Mutating a minibinder against 1,4-dihydroxy-2-naphthoyl-CoA hydrolase

The target was 1,4-dihydroxy-2-naphthoyl-CoA hydrolase from Hyellaceae: MTMLLVILSFLRFPMTFSYYRNIYLSDTDAAGVLYFAQGMSICHEAYEEWLNAQGVSIQTILKEKKFALPIIHGEIDFFSPIFCGYRLQIDVKCVPIKDREYAIAYQVFSTSSPDKLLAKALTKHVCINPITRKRVPLPREILGE

The starting minibinder was: RAKMYAYRVRDGDAEFEAETENGIPVVLTLREDPRDDGSRRYVLEVSDPDDPDPDLFFSLLFLAGKFRAA

A model of the two together, with the target as the first chain:
Amino acid sequence: MTMLLVILSFLRFPMTFSYYRNIYLSDTDAAGVLYFAQGMSICHEAYEEWLNAQGVSIQTILKEKKFALPIIHGEIDFFSPIFCGYRLQIDVKCVPIKDREYAIAYQVFSTSSPDKLLAKALTKHVCINPITRKRVPLPREILGE
Amino acid sequence: RAKMYAYRVRDGDAEFEAETENGIPVVLTLREDPRDDGSRRYVLEVSDPDDPDPDLFFSLLFLAGKFRAA
């Protein structure tokens, strides 16, 4: 893991995209604690909203089929339990890796304790032609151009 | 439509064997690493990152993830 990614995992992202999500009982186990896979799924909701903000909506990707952005790796660290009734703020940052590959970093906070990092996540994505399944260059909307 | 064929635990890792819509076998590995500070880390790896299936990672995550709380 590069030094930059380690440093980012301990610092709040400056000037980032934020997604807000209430945690309901159906997101949690019998003790009211968020399932780990639901935590990843909620991060993906945040990523989808970030894509919309970049002009690359999931609906358009599925309709036009010019490219796809599959996940090839995911990780999440929980530093504190996340309970039913929390309202989360999930900050999203895109980290380019290569011309055809990028990562999304997520930092998860409760809105009632916004200085405490509850979880962090990372997903790695590649850009492909959905028909040939070959890697293709990232859309410039992902690169921020 | 992706299919999951097997789930097993080996050396603490869970493996979810699946097949893409085109019949290409893939393995999703779930590793849970309890940390010294009480935090929990979950890592999900796809076995062949050079032939990614757009839907398979997330489908396997949903199937696997209802077993453990964060």

All structures and effects on binding here were computed rather than measured, and may be mistaken.

1. The first candidate carried R41→K, in the binder's third strand, and ranked higher than the starting design. Arginine had formed salt bridges with target E75 and D77; lysine lay against both but paired only with E75. Its more compact charged group may have suited this acidic patch, though the contacts did not clearly explain the gain. This candidate became the parent.

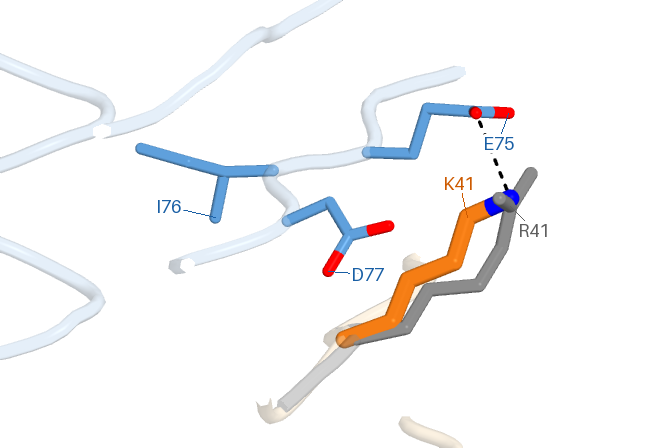
R41→K, with the old side chain in gray, the new one in orange, and target E75, I76 and D77 in blue. Throughout, dashed lines are the polar contacts of just the one model drawn; the text follows the consensus of the predictions, so the two can differ.

2. Combining R35→K, D50→E, D53→P and P54→K had a strongly negative predicted effect. In the parent, binder R35 paired with target D77 and binder D53 with target R133, while the other two positions only grazed the surface. The candidate could not be placed reliably on the target. Disrupted charge pairs or an altered loop shape were plausible causes, but no mutation could be singled out.

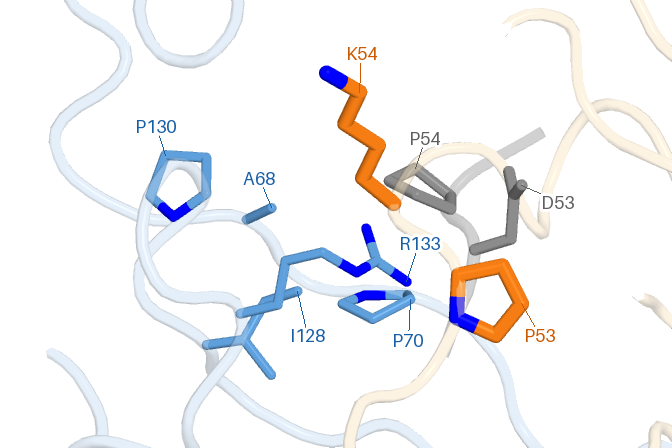
P54→K and D53→P, with target A68, P70, I128, P130 and R133.

3. With K41→H, the candidate ranked far lower than the parent. Histidine still touched target E75 and D77 and hydrogen-bonded to D77, but the salt bridge to E75 disappeared, as did a separate one between binder E21 and target R133. Histidine is mostly neutral, so this site probably preferred a full positive charge. Lysine stayed.

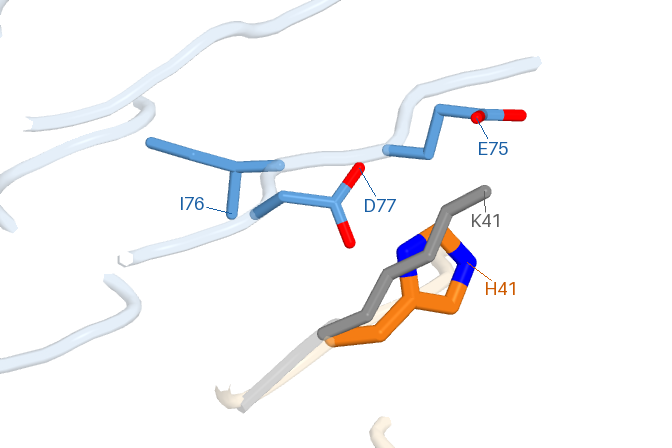
K41→H beside target E75, I76 and D77.

4. R40→N, one step back along the strand, underperformed in silico. Both residues made the same backbone hydrogen bond with target F78. Elsewhere, target R133 lost its salt bridge with binder E21 and gained a backbone hydrogen bond with binder D51. Nothing local explained the decline.

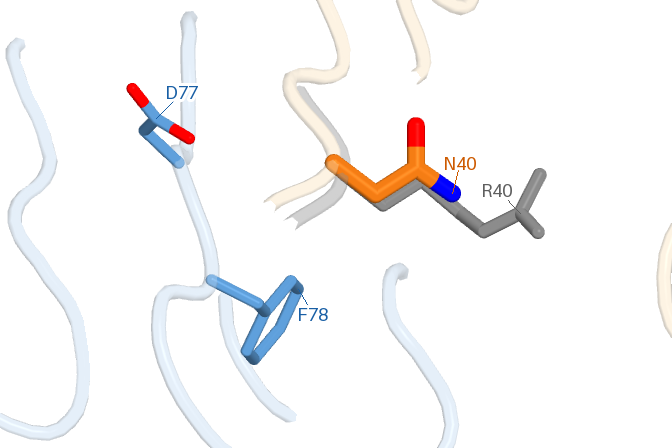
R40→N beside target D77 and F78.

5. Y42→K, also in the third strand, was expected to hurt severely. Tyrosine had rested against target F36, I76 and F78 while its backbone hydrogen-bonded to I76. With lysine, no dependable binding arrangement emerged, probably because a flexible, charged chain was a poor substitute for an aromatic ring in this hydrophobic cluster.

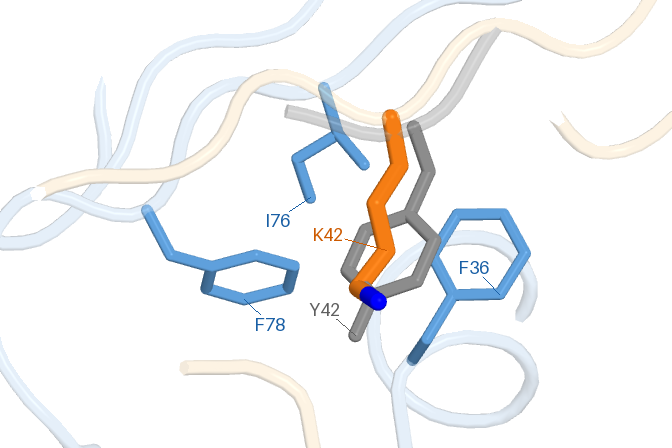
Y42→K with target F36, I76 and F78.

6. The candidate bearing E45→F, P49→Y, F58→I and R68→E ranked far lower. In the parent, binder E45 hydrogen-bonded to target H73, and loop residue P49 touched target I72. From the binder's helix, F58 met target H44 and I71, and R68 met target F36. The new complex was too uncertain to show which change mattered.

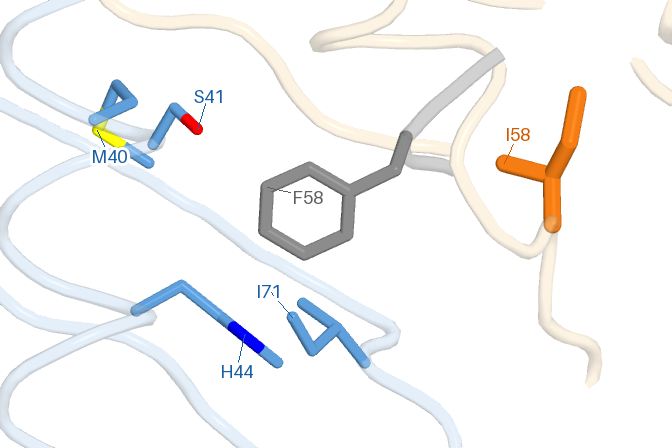
F58→I, with the candidate laid onto the parent's pose, beside target M40, S41, H44 and I71.

7. For D53→E, in the loop before the binder's helix, the predicted effect was negative. Glutamate kept the salt bridge with target R133, but binder E21 lost its own to that arginine, and binder A69 lost contact with target Y35. The extra methylene may have disturbed the geometry even though the charge was conserved.

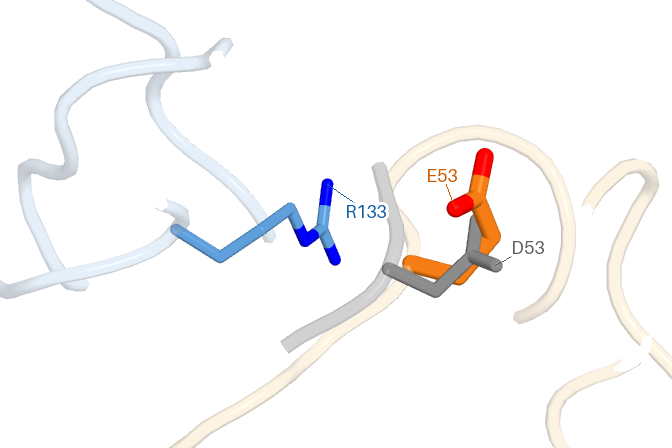
D53→E beside target R133.

8. S39→E, early in the third strand, underperformed badly in silico. Glutamate lay against target F79 just as serine had, while binder E21 again lost its pairing with target R133. Repulsion from nearby target D77 was one possibility, but the contacts did not account for so large a drop.

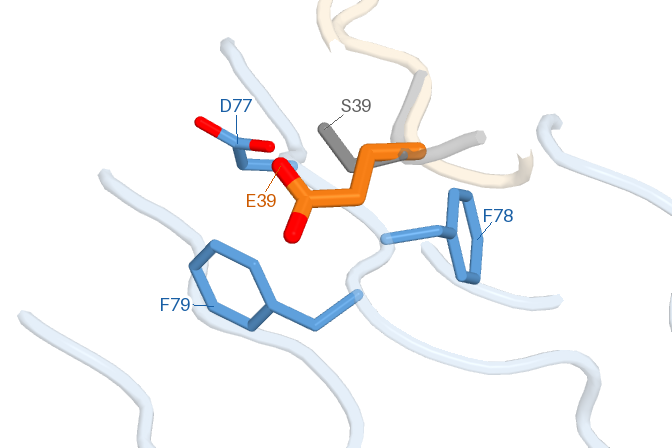
S39→E with target D77, F78 and F79.

9. R35→L, in the binder's second strand, ranked far lower. Leucine could not replace arginine's salt bridge to target D77, and the binder's placement became uncertain. Arginine's charge and reach probably helped secure this end of the interface.

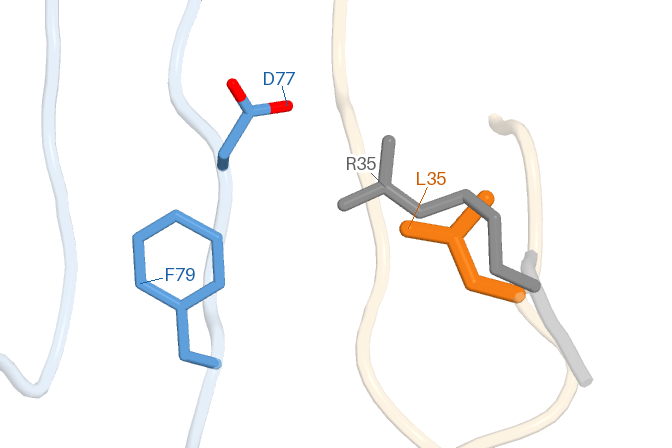
R35→L with target D77 and F79.

10. The loop mutation P52→L was expected to help. Proline had touched target P70, V126 and I128; leucine touched P70, I72 and I128 and made a backbone hydrogen bond with target R133. Binder D50 also gained a backbone hydrogen bond to target K134, and binder P54 reached target I128. A larger hydrophobic side chain on a freer backbone may have let the loop settle. This candidate became the parent.

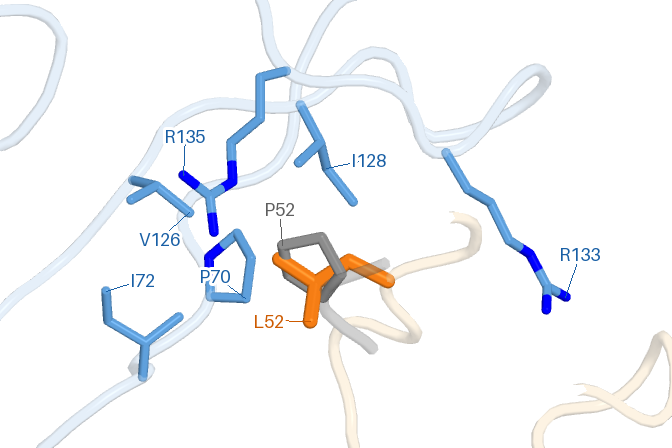
P52→L among target P70, I72, V126, I128, R133 and R135.

11. Together, S39→T, F58→L, G65→D and R68→L ranked far lower than the new parent. Binder S39 had contacted target F79, binder F58 had met target H44, and binder G65 had brushed target A37; R68 had no stable partner. No trustworthy complex was predicted. Losing an aromatic ring or crowding a glycine site could have contributed, but neither was tested alone.

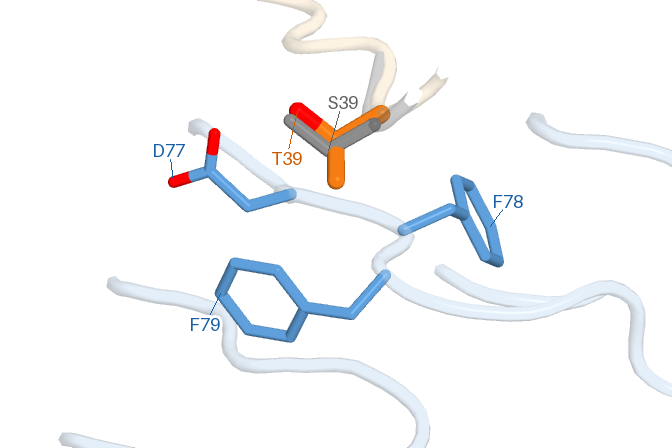
S39→T with target D77, F78 and F79.

12. K41→L, D51→T, P54→L and F58→L were jointly expected to hurt a great deal. They removed the charges that paired binder K41 with target E75 and binder D51 with target R133, and replaced the helix residues touching target I128 and H44. With the binder's position unresolved, the damage could not be apportioned.

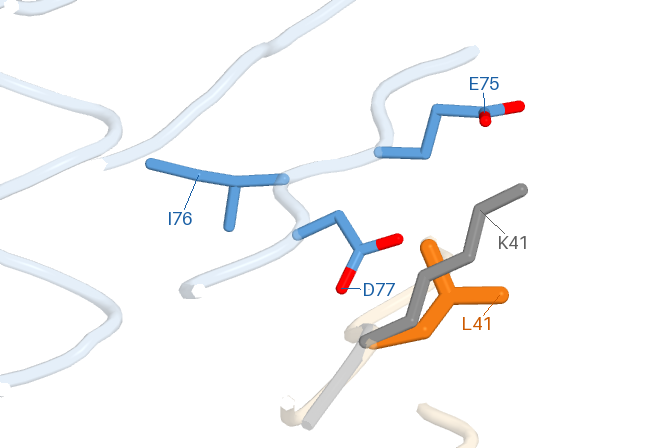
K41→L with target E75, I76 and D77.

13. P54→I, at the start of the binder's helix, had a strongly negative predicted effect. Proline had leaned on target I128, whereas isoleucine found no lasting contact. Binder F58 gained contact with target I71, but backbone hydrogen bonds from binder V46 to target I72 and from binder D50 to target K134 vanished. Proline's rigid ring may have organized the neighboring loop and strand.

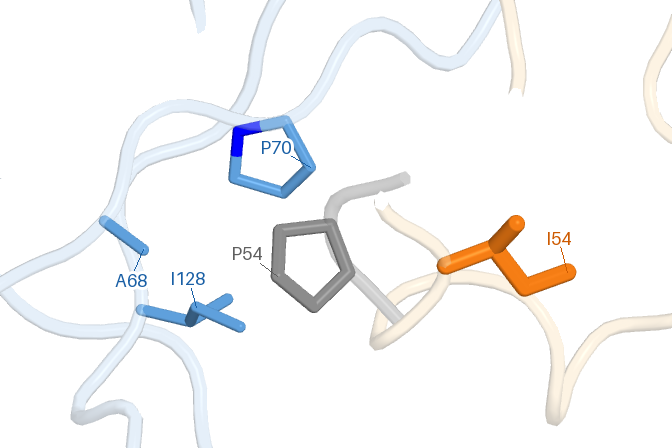
P54→I with target A68, P70 and I128.

14. A candidate with S39→M, Y42→D, L44→M and E45→D, all in the third strand, underperformed heavily in silico. The parent's residues had touched target F36, H73, F78 and F79 and paired with the target backbone at G74 and I76. No reliable arrangement remained. Putting a charge in place of binder Y42 echoed candidate 5, making it a likely but unproven cause.

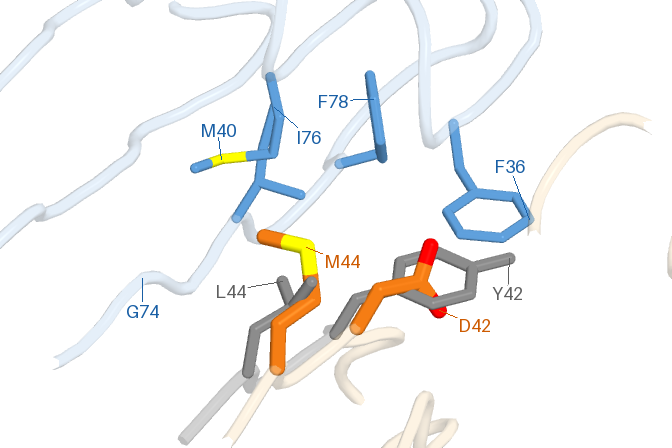
Y42→D and L44→M with target F36, M40, G74, I76 and F78.

15. The combination of R10→F, L44→I, E45→D and V46→P outperformed the parent in silico. Binder I44 kept the backbone hydrogen bond to target G74 and added packing against G74 and M40. Binder D45 still hydrogen-bonded to target H73. Binder P46 stayed against target I72 but lost valine's backbone bond to it, as might be expected without an amide hydrogen. Position 10 had no persistent target contact before or after. The binder also shifted, bringing its D51 against target P70 and its P54 against target H44, while its L52 switched backbone partners from target R133 to I71. The new seating may explain the gain, though no single mutation could be credited. All four passed into the new parent.

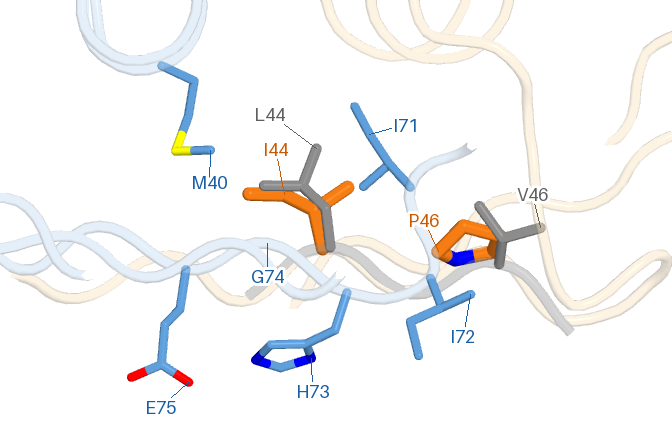
L44→I and V46→P with target M40, I71, I72, H73, G74 and E75.

16. D51→Y, in the binder's loop, left the ranking essentially unchanged. Aspartate had touched target P70 and formed a salt bridge with R133. Tyrosine spread across target P70, I72 and I128 and hydrogen-bonded to the backbone of R133. Added packing seemingly offset the lost charge pair, and the parent was kept.

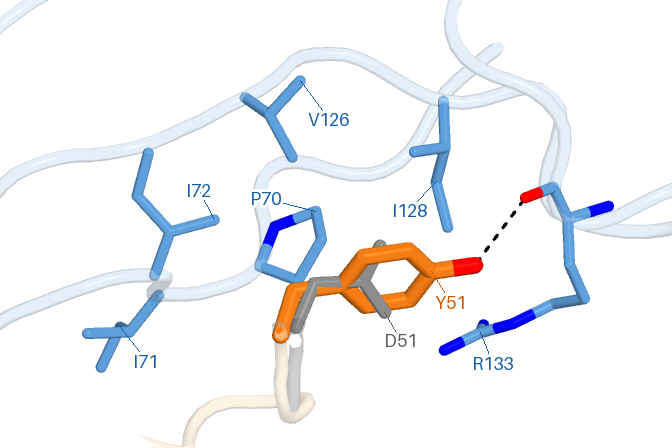
D51→Y among target P70, I71, I72, V126, I128 and R133.

17. With R40→W, D45→S, D53→S and F58→Q, the candidate ranked far lower. Binder W40 preserved the backbone bond with target F78, but S45 only skimmed target H73, and S53 gave up the salt bridge to target R133. Binder F58 had covered target M40, S41 and H44, whereas glutamine reached only H44. Binder I44 also lost touch with target M40. Polar and hydrophobic losses probably added up.

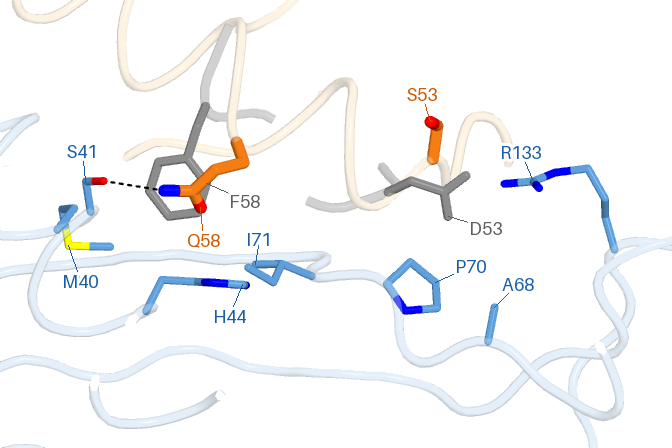
F58→Q and D53→S with target M40, S41, H44, A68, P70, I71 and R133.

18. For R40→H, the predicted effect was roughly neutral. Histidine maintained arginine's backbone hydrogen bond with target F78, suggesting that a full positive charge was dispensable here. The side chain was still not arbitrary, since asparagine had ranked lower with the same bond. The parent was retained.

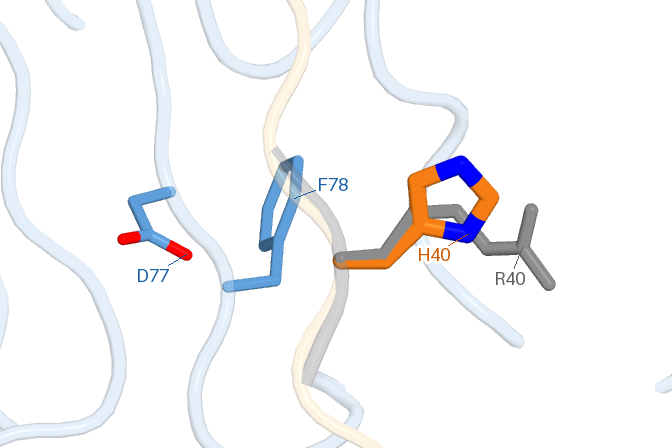
R40→H beside target D77 and F78.

The best design was candidate 15, carrying R10→F, R41→K, L44→I, E45→D, V46→P and P52→L. It ranked far higher than the start, and its interface was predicted with confidence.

Its sequence was: RAKMYAYRVFDGDAEFEAETENGIPVVLTLREDPRDDGSRKYVIDPSDPDDLDPDLFFSLLFLAGKFRAA

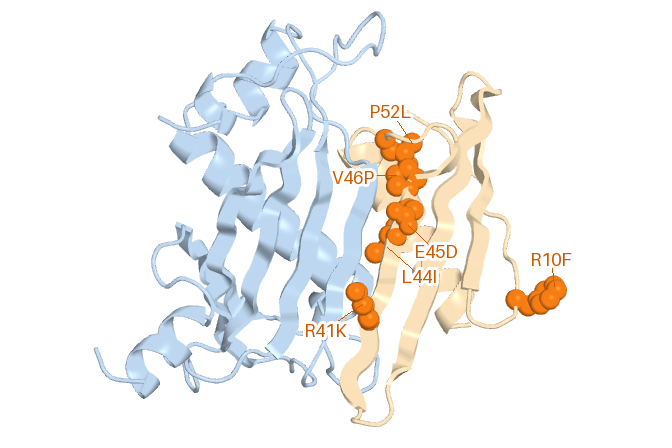
The final complex, with the target in pale blue, the binder in pale orange, and side chains that differ from the start as orange spheres.

For this target, the predictions favored a binder strand whose positions 40, 42 and 44 paired with the target backbone at F78, I76 and G74. They favored an aromatic residue at binder position 42 for the hydrophobic cluster around target F36, with arginine at 35 and lysine at 41 facing target D77 and E75. The best strand also had a small serine at 39, a hydrophobic residue at 44 and a hydrogen-bonding acid at 45, although the last two positions were only varied in groups.

Beyond the strand, the predictions favored leucine over proline at binder position 52, aspartate at 53 beside target R133, and proline at 54. In the best model, the binder's helix laid hydrophobic F57, F58, L61 and F62 across target I71 and the target helix running from F36 to H44. Changes expected to hurt included removing the positive charge at binder position 35 or 41, putting an acid at 39, asparagine at 40 or a charge at 42, lengthening D53, and replacing P54.